# Tuning a helical minibinder against a restriction endonuclease

The target was a bacterial restriction endonuclease, or possibly one domain of it. Its site combined a helical surface, partly hydrophobic and partly charged, with neighbouring strands and loops that carried acidic side chains.

Target sequence: MAYSDFSAKEIVARFGIRYGSENLFPDVVPVAPSAWLRESLDKGMGMGFSSEKSRSERLVSPILMELSSLNTNQFSIYSGMNLDVDGSQGLNGECDFIFSFSRIQDFVTAPIFCITEAKKQDVEQGTIQCSAQLIAARKFNDLEGNHPVTLYGCSTTGIEWRFLKYENNDVTLDNKRYLVNELDTLLGVLQQIVEVSRQQIHFN

The binder was a 75-residue miniprotein that laid two helices across this site.

Starting sequence: SAEVARLQAEINELWRQIFEAMGRLMALFDRLENDPSLSDAERAEIWAEIERLFGRLDVLFDQYHERKAQKAAAQ

Structure prediction before any mutation:
Amino acid sequence: MAYSDFSAKEIVARFGIRYGSENLFPDVVPVAPSAWLRESLDKGMGMGFSSEKSRSERLVSPILMELSSLNTNQFSIYSGMNLDVDGSQGLNGECDFIFSFSRIQDFVTAPIFCITEAKKQDVEQGTIQCSAQLIAARKFNDLEGNHPVTLYGCSTTGIEWRFLKYENNDVTLDNKRYLVNELDTLLGVLQQIVEVSRQQIHFN
Amino acid sequence: SAEVARLQAEINELWRQIFEAMGRLMALFDRLENDPSLSDAERAEIWAEIERLFGRLDVLFDQYHERKAQKAAAQ
Repeated sequence: MAYSDFSAKEIVARFGIRYGSENLFPDVVPVAPSAWLRESLDKGMGMGFSSEKSRSERLVSPILMELSSLNTNQFSIYSGMNLDVDGSQGLNGECDFIFSFSRIQDFVTAPIFCITEAKKQDVEQGTIQCSAQLIAARKFNDLEGNHPVTLYGCSTTGIEWRFLKYENNDVTLDNKRYLVNELDTLLGVLQQIVEVSRQQIHFN
Repeated sequence: SAEVARLQAEINELWRQIFEAMGRLMALFDRLENDPSLSDAERAEIWAEIERLFGRLDVLFDQYHERKAQKAAAQ
């Protein structure tokens, strides 16, 4: 069993999770996209966004790089790496994008504060998969002893972005979905996740 | 397995190169927008480098996805 194999019922029963929903970012402050991001998306538009691969390359990766630049590269984004924490509970497998305040880029290190999962079509299944990934991320962080209390997740096709947060035994799904054509608002949400998460970490 | 570990290392290196190429692109666009001292010739050189880096990204992403597919098949 791996992250992609869970149902919501299995998450609840195995890990003691309660699912809820709310508007996670009601006061989001929009962030204007840079010339780089505008041009990158314009180039991608000419090539099409019909495949998961093209959306990951031309939508997701440039947006995440923009976020890294907005924060002076003070966190790492890992891509295509396994997060194998507890195979006996199915907490193993690949995570598309892992966000950590570590500046070590060679391998995943704590503290993880966000995970983004890129999906072909099923954003709903992506939130369930991301729930399992966040549970694993908290276990991973606990081994390191310095970690955010609240972890964030996202399921995205590149066009539609849905967020969730994980705190205590609660996974809270965002009532709102964000579209890539609302780019300044989407960047604002991602930036807020970084800022809230940074406030939870003691840097020495 | 040894094959999966090797493929993961290659994926990590390709991602590092993708990240570096995007960072270079961001710096070049920043110069075009924010450096009023650039001559027409210097601007043309920057645009040529931007075009080259977009081409490099296409190659790197193809290699990255190929390695991810190979890793998935080996698991």

All structures and binding effects described here were computed, and experiments might show something different.

## The binder's C-terminal end and the acidic loop

The first design carried K68Q, in the binder's second helix, where the lysine had formed a salt bridge with target E94. The substitution was predicted to be deleterious, and the starting design was kept. The variant could not be placed on the target with confidence. Glutamine is polar but uncharged, so the likely cost was the lost attraction to the acidic loop.

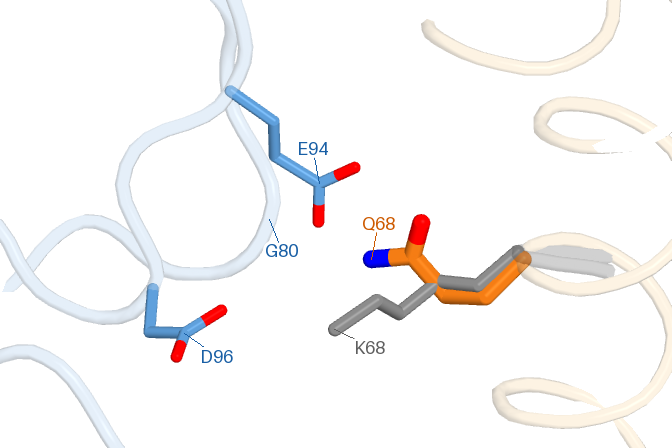
K68Q laid onto the earlier pose near target G80, E94 and D96, with the old side chain in gray, the new one in orange and target residues in blue. Each close-up shows one of several predicted models, with close polar atoms joined by dashes; the text goes by what most predictions agree on, which may be fewer bonds.

Next came A69E, at a neighbouring binder position where alanine made no lasting contact with the target. Predicted affinity increased, and this became the best design so far. The glutamate found no steady partner either. Elsewhere, binder F29 gained packing on target A35, binder F54 moved from target W36 to E39, and binder N12 and L25 lost touch with target M81 and W36, respectively. These changes did not clearly explain the gain.

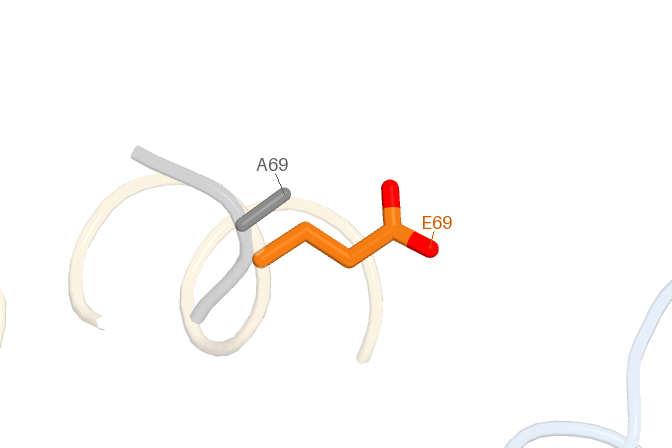
A69E, with no target residue close enough to be drawn.

On that background, K71Q replaced a lysine that hydrogen-bonded to target N82 and the backbone of G80 while forming a salt bridge with E94. The design was predicted to bind far worse, so K71 stayed. No reliable pose emerged. A lysine's charged tip can donate hydrogen bonds and pair with a carboxylate at once, a combination that the shorter, neutral glutamine probably could not replace.

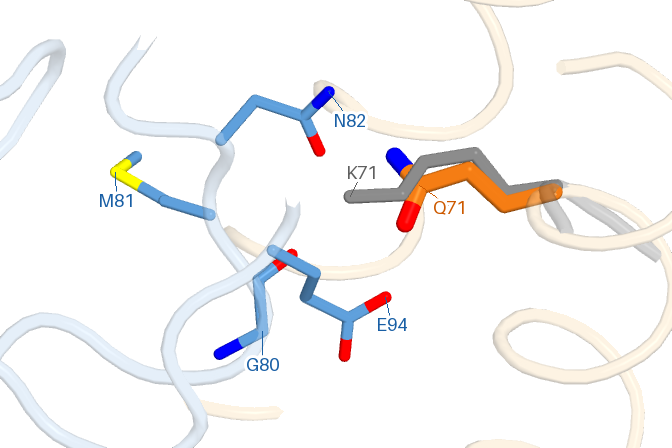
K71Q laid onto the earlier pose, beside target G80, M81, N82 and E94.

K68R changed a lysine that, in the best design so far, lay against target G80 and formed salt bridges with E57, E94 and D96. Predicted affinity was higher, and the arginine was carried forward. It kept the contacts with G80, E94 and D96, though not with E57, and binder N12 returned to target M81. The broad guanidinium group may have suited the clustered carboxylates better than lysine's compact amine.

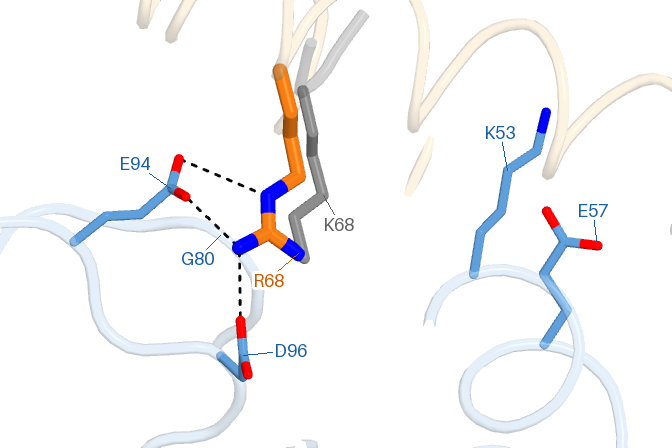
K68R among target K53, E57, G80, E94 and D96.

## The flanks at target K43 and M81

Toward the other end of the interface, binder F54 rested on target S40 and K43. With F54K, predicted affinity decreased, and the phenylalanine was retained. The lysine formed a salt bridge with target E39 but also sat near the positive K43, which lost its own salt bridge to binder E51. The new ion pair apparently did not repay the lost packing and the added repulsion.

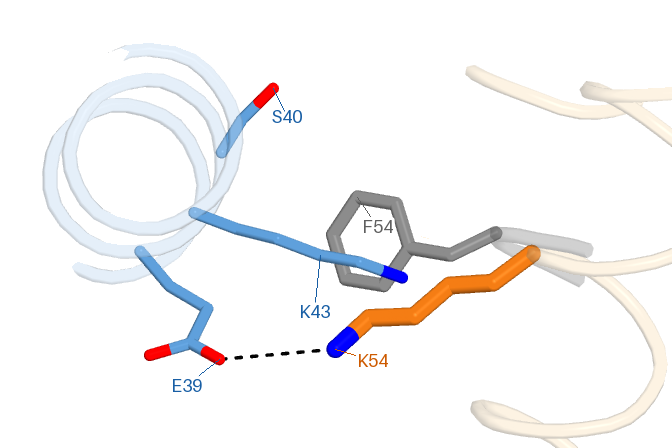
F54K beside target E39, S40 and K43.

The following design combined N12E, W15H, D40E and H65M. Binder N12 had touched target M81 and hydrogen-bonded to the D106 backbone, while binder W15 lay on target S79 and F97 and hydrogen-bonded to the I77 backbone. Binder H65 had contacted target K53 and E57, with a hydrogen bond to the latter, and binder D40 had no steady partner. Together the substitutions were predicted to be strongly deleterious, and none was kept. The binding mode became uncertain. Shrinking the tryptophan was a plausible cause, as was bringing an acid near target D106, but their effects could not be separated.

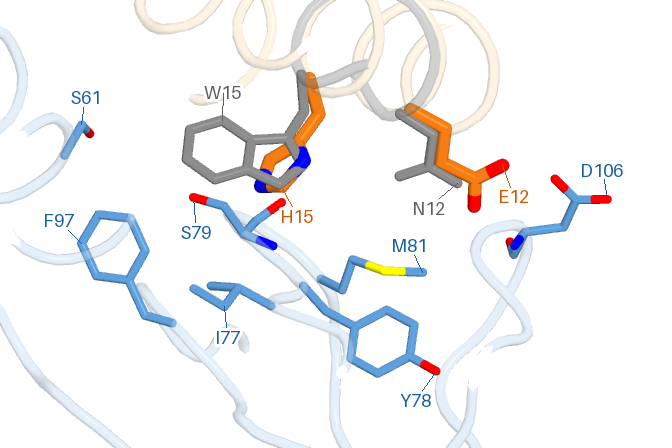
W15H and N12E laid onto the earlier pose, with target residues including I77, S79, M81, F97 and D106.

F54L put an aliphatic side chain in place of the ring that lay on target S40 and K43. Predicted affinity was much lower, and F54 again stayed. Leucine made no persistent contact with the target, although binder E33 picked up packing on target A35 and a salt bridge with R38. Since the longer lysine had still reached the target and cost less, reach seemed to matter here more than hydrophobicity alone.

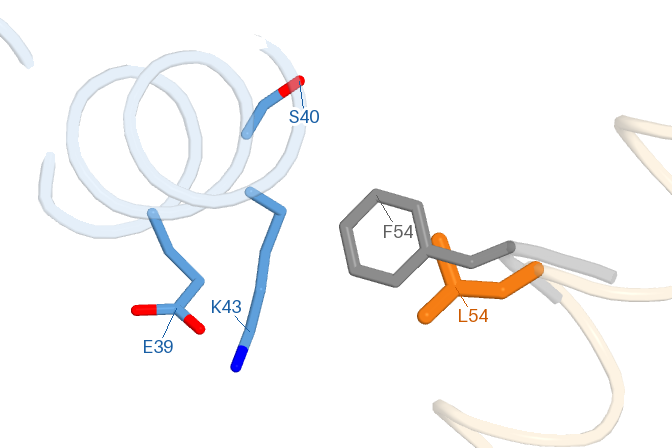
F54L with target E39, S40 and K43.

In the first helix, N12Y replaced the asparagine that contacted target M81 and the D106 backbone. This design was predicted to bind much worse and was set aside. The binder adopted a different pose, with the tyrosine against target R38 and L183. The ring may have been too bulky for the space beside M81.

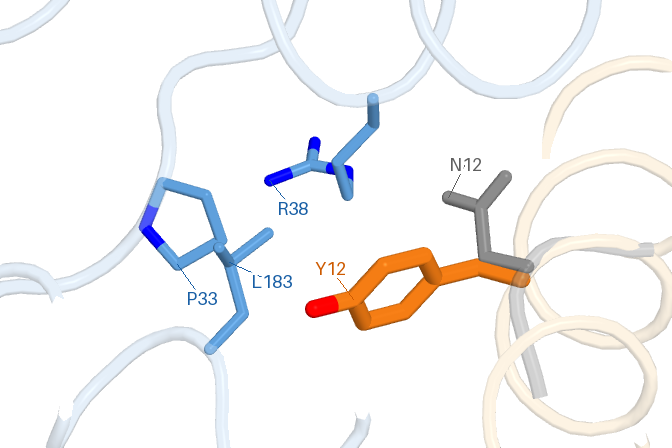
N12Y near target P33, R38 and L183, with the old binder laid onto the new pose.

## Around target W36 and the central helix

Binder L25 lay against target W36, and the next substitution was L25Q. Predicted affinity increased greatly, making this the best design so far, with E69 and R68 already in place. Glutamine preserved the packing on W36 and added a hydrogen bond to it. Contacts also shifted elsewhere, with binder W15 reaching target S61 and binder F61 leaving target E57. Tryptophan is mostly hydrophobic, but its ring NH is a donor, and an amide able to accept that bond probably suited it better than leucine.

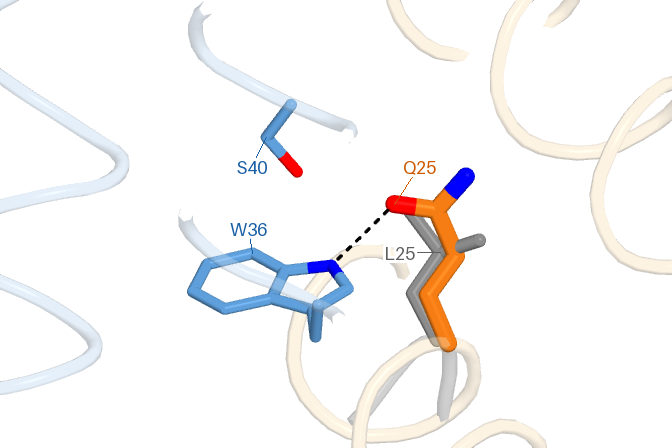
L25Q beside target W36 and S40.

Q25Y, F29R, D58Q and D62S were then made together. Binder Q25 had bonded to target W36, and binder F29 had covered target A35, W36 and E39. Binder D58 had touched target M47 and paired with target R58, whereas binder D62 had no stable contact. Predicted affinity decreased sharply, and the whole set was dropped. No dependable model of the complex resulted. Disturbing the packing around W36 and removing the acid facing R58 could both have contributed, but no single substitution could be blamed.

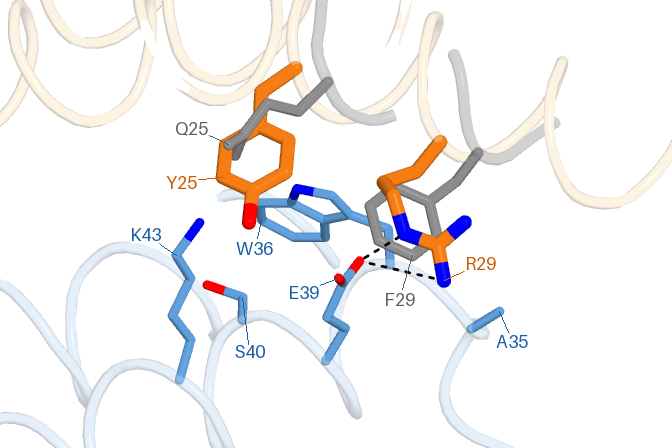
F29R and Q25Y with target A35, W36, E39, S40 and K43.

Another design joined N12E, M22F, H65Q and R68K. Binder M22 had nestled among target W36, S61, P62 and M65, while binder N12 and H65 touched target M81 and S54, respectively. Binder R68 had formed salt bridges with target E57, E94 and D96. The combination was predicted to be highly deleterious and was not carried forward. Its position on the target was left unresolved. A rigid ring might have fitted poorly where flexible methionine had sat, and R68K reversed an earlier gain, but this design isolated neither effect.

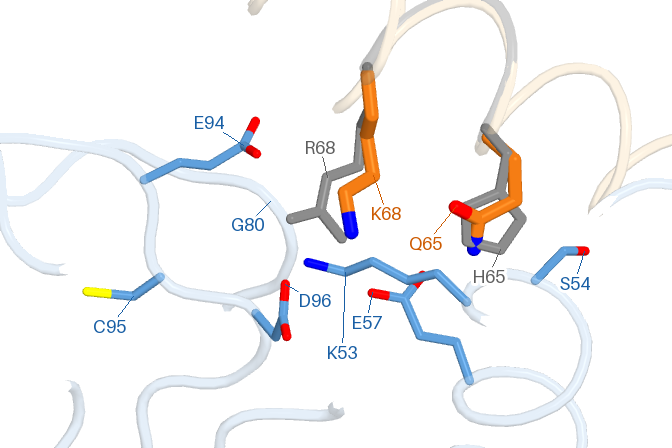
R68K and H65Q laid onto the earlier pose, with target residues including K53, S54, E57, E94 and D96.

## The strand and loops around target G80

R68H altered the arginine that paired with target E57, E94 and D96, lay against G80 and E94, and sat close to the positive K53. Predicted affinity was lower, so arginine remained. Histidine still touched G80 and hydrogen-bonded to E94, but the salt bridges disappeared, as did a hydrogen bond from binder Y64 to the target G80 backbone. Like the glutamine result, this suggested that the position needed a long, dependably positive side chain.

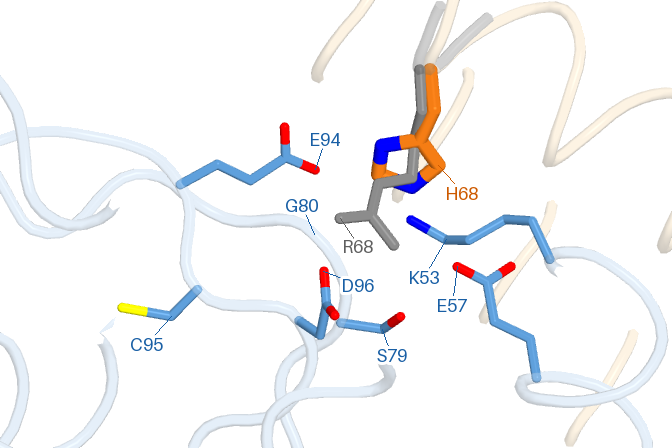
R68H among target residues including E57, G80, E94 and D96.

N12Y was made again, now in the Q25 background, where the asparagine touched only target M81. It was predicted to bind far worse than the best design so far and was discarded. The pose shifted, the tyrosine settled on target R38, and binder Q8 lost its hydrogen bond to the target G80 backbone. Binder F54 and F61 also lost packing. Displacement in both backgrounds supported the idea that tyrosine did not fit beside M81.

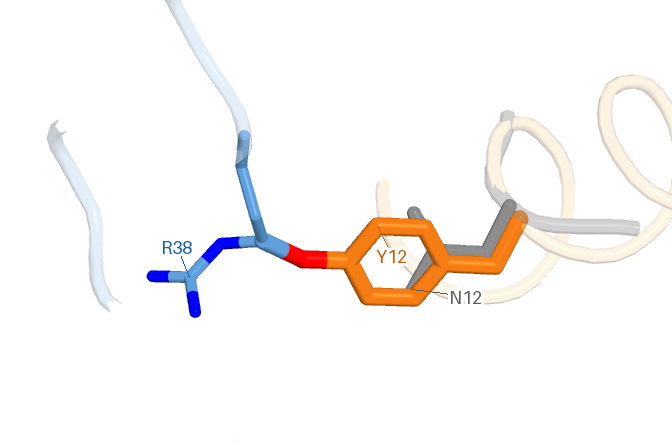
N12Y near target R38, with the old binder laid onto the new pose.

The next design combined N12I, F19V, R24K and Y64R. Binder N12 had rested on target M81, and binder F19 on target M65 and S68. Binder Y64 had hydrogen-bonded to target S79 and the G80 backbone, while binder R24 made no steady contact. The set was predicted to be beneficial, and all four substitutions were carried forward. I12 packed against M81, V19 kept the contact with M65, and K24 still had no regular partner. R64 lay on S79, hydrogen-bonded to its side chain and backbone, and added a salt bridge with target E57. That ion pair and a nonpolar neighbour for M81 were plausible contributors, though the credit belonged to the group.

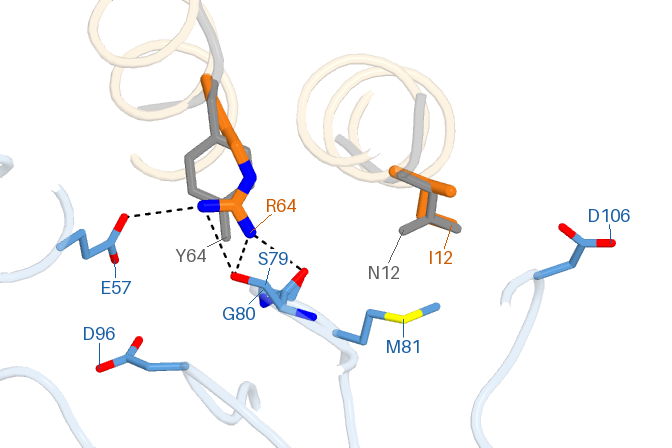
Y64R and N12I with target residues including E57, S79, G80 and M81.

## The helical contacts at target K53 and W36

H65Q, this time alone, replaced a histidine that leaned on target K53. It was predicted to be about neutral, and the best design so far kept its histidine. Glutamine touched K53 as well, and new contacts appeared elsewhere, including binder D58 with target F49 and binder D62 with target S54. The imidazole ring therefore seemed dispensable in this background.

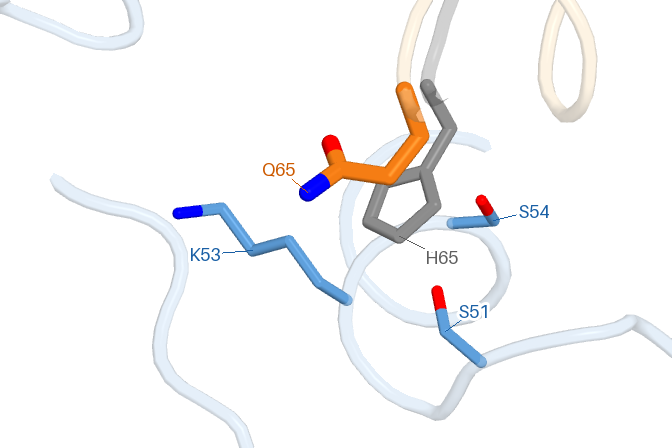
H65Q beside target S51, K53 and S54.

Q25L restored the starting residue where glutamine had both packed against target W36 and hydrogen-bonded to it. Predicted affinity decreased steeply, and Q25 was kept. Leucine maintained the packing without the hydrogen bond, and binder Q8 also lost its bond to the target G80 backbone. The large effect in both directions strengthened the inference that the polar contact with W36 mattered.

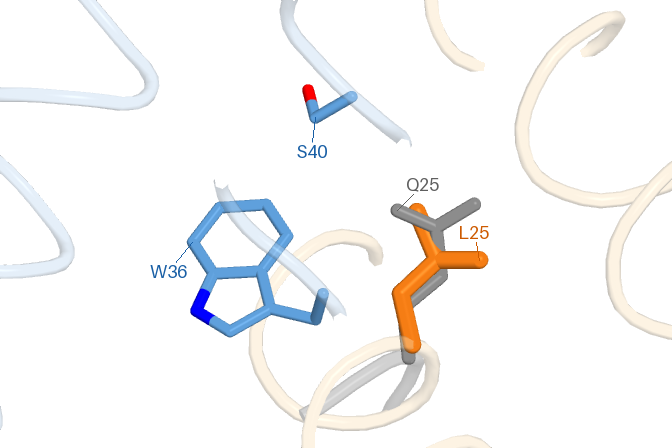
Q25L beside target W36 and S40.

## The interface as a whole

The best design overall carried N12I, F19V, R24K, L25Q, Y64R, K68R and A69E. It was predicted to bind far better than the start, and its interface was modelled with confidence.

Final sequence: SAEVARLQAEIIELWRQIVEAMGKQMALFDRLENDPSLSDAERAEIWAEIERLFGRLDVLFDQRHERREQKAAAQ

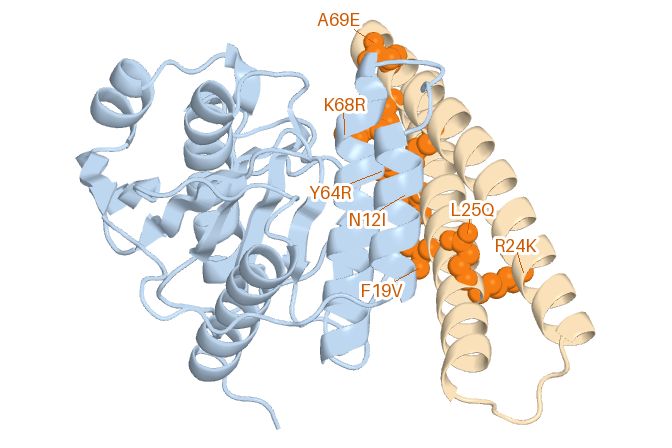
The final complex, with the target in pale blue, the binder in pale orange and the side chains that differ from the start as orange spheres.

The predictions favored long, positive binder side chains facing the target's acidic patch of E57, E94 and D96: arginine at 68, lysine at 71 and, on evidence from a combined design only, arginine at 64. At the other end, they favored glutamine at binder position 25 to pack against and hydrogen-bond to target W36, and phenylalanine at 54 to reach target E39, S40 and K43. Glutamate at binder position 69 was also preferred, for no evident structural reason.

Binder W15, M22, M26 and F29 supplied much of the modelled hydrophobic contact, and binder D58 and D62 paired with target R58, although none was varied alone. Binder position 12 accommodated asparagine or isoleucine, and 65 accepted histidine or glutamine. The predictions argued against removing the charge at binder positions 68 or 71, and against tyrosine at 12, leucine at 25, and leucine or lysine at 54.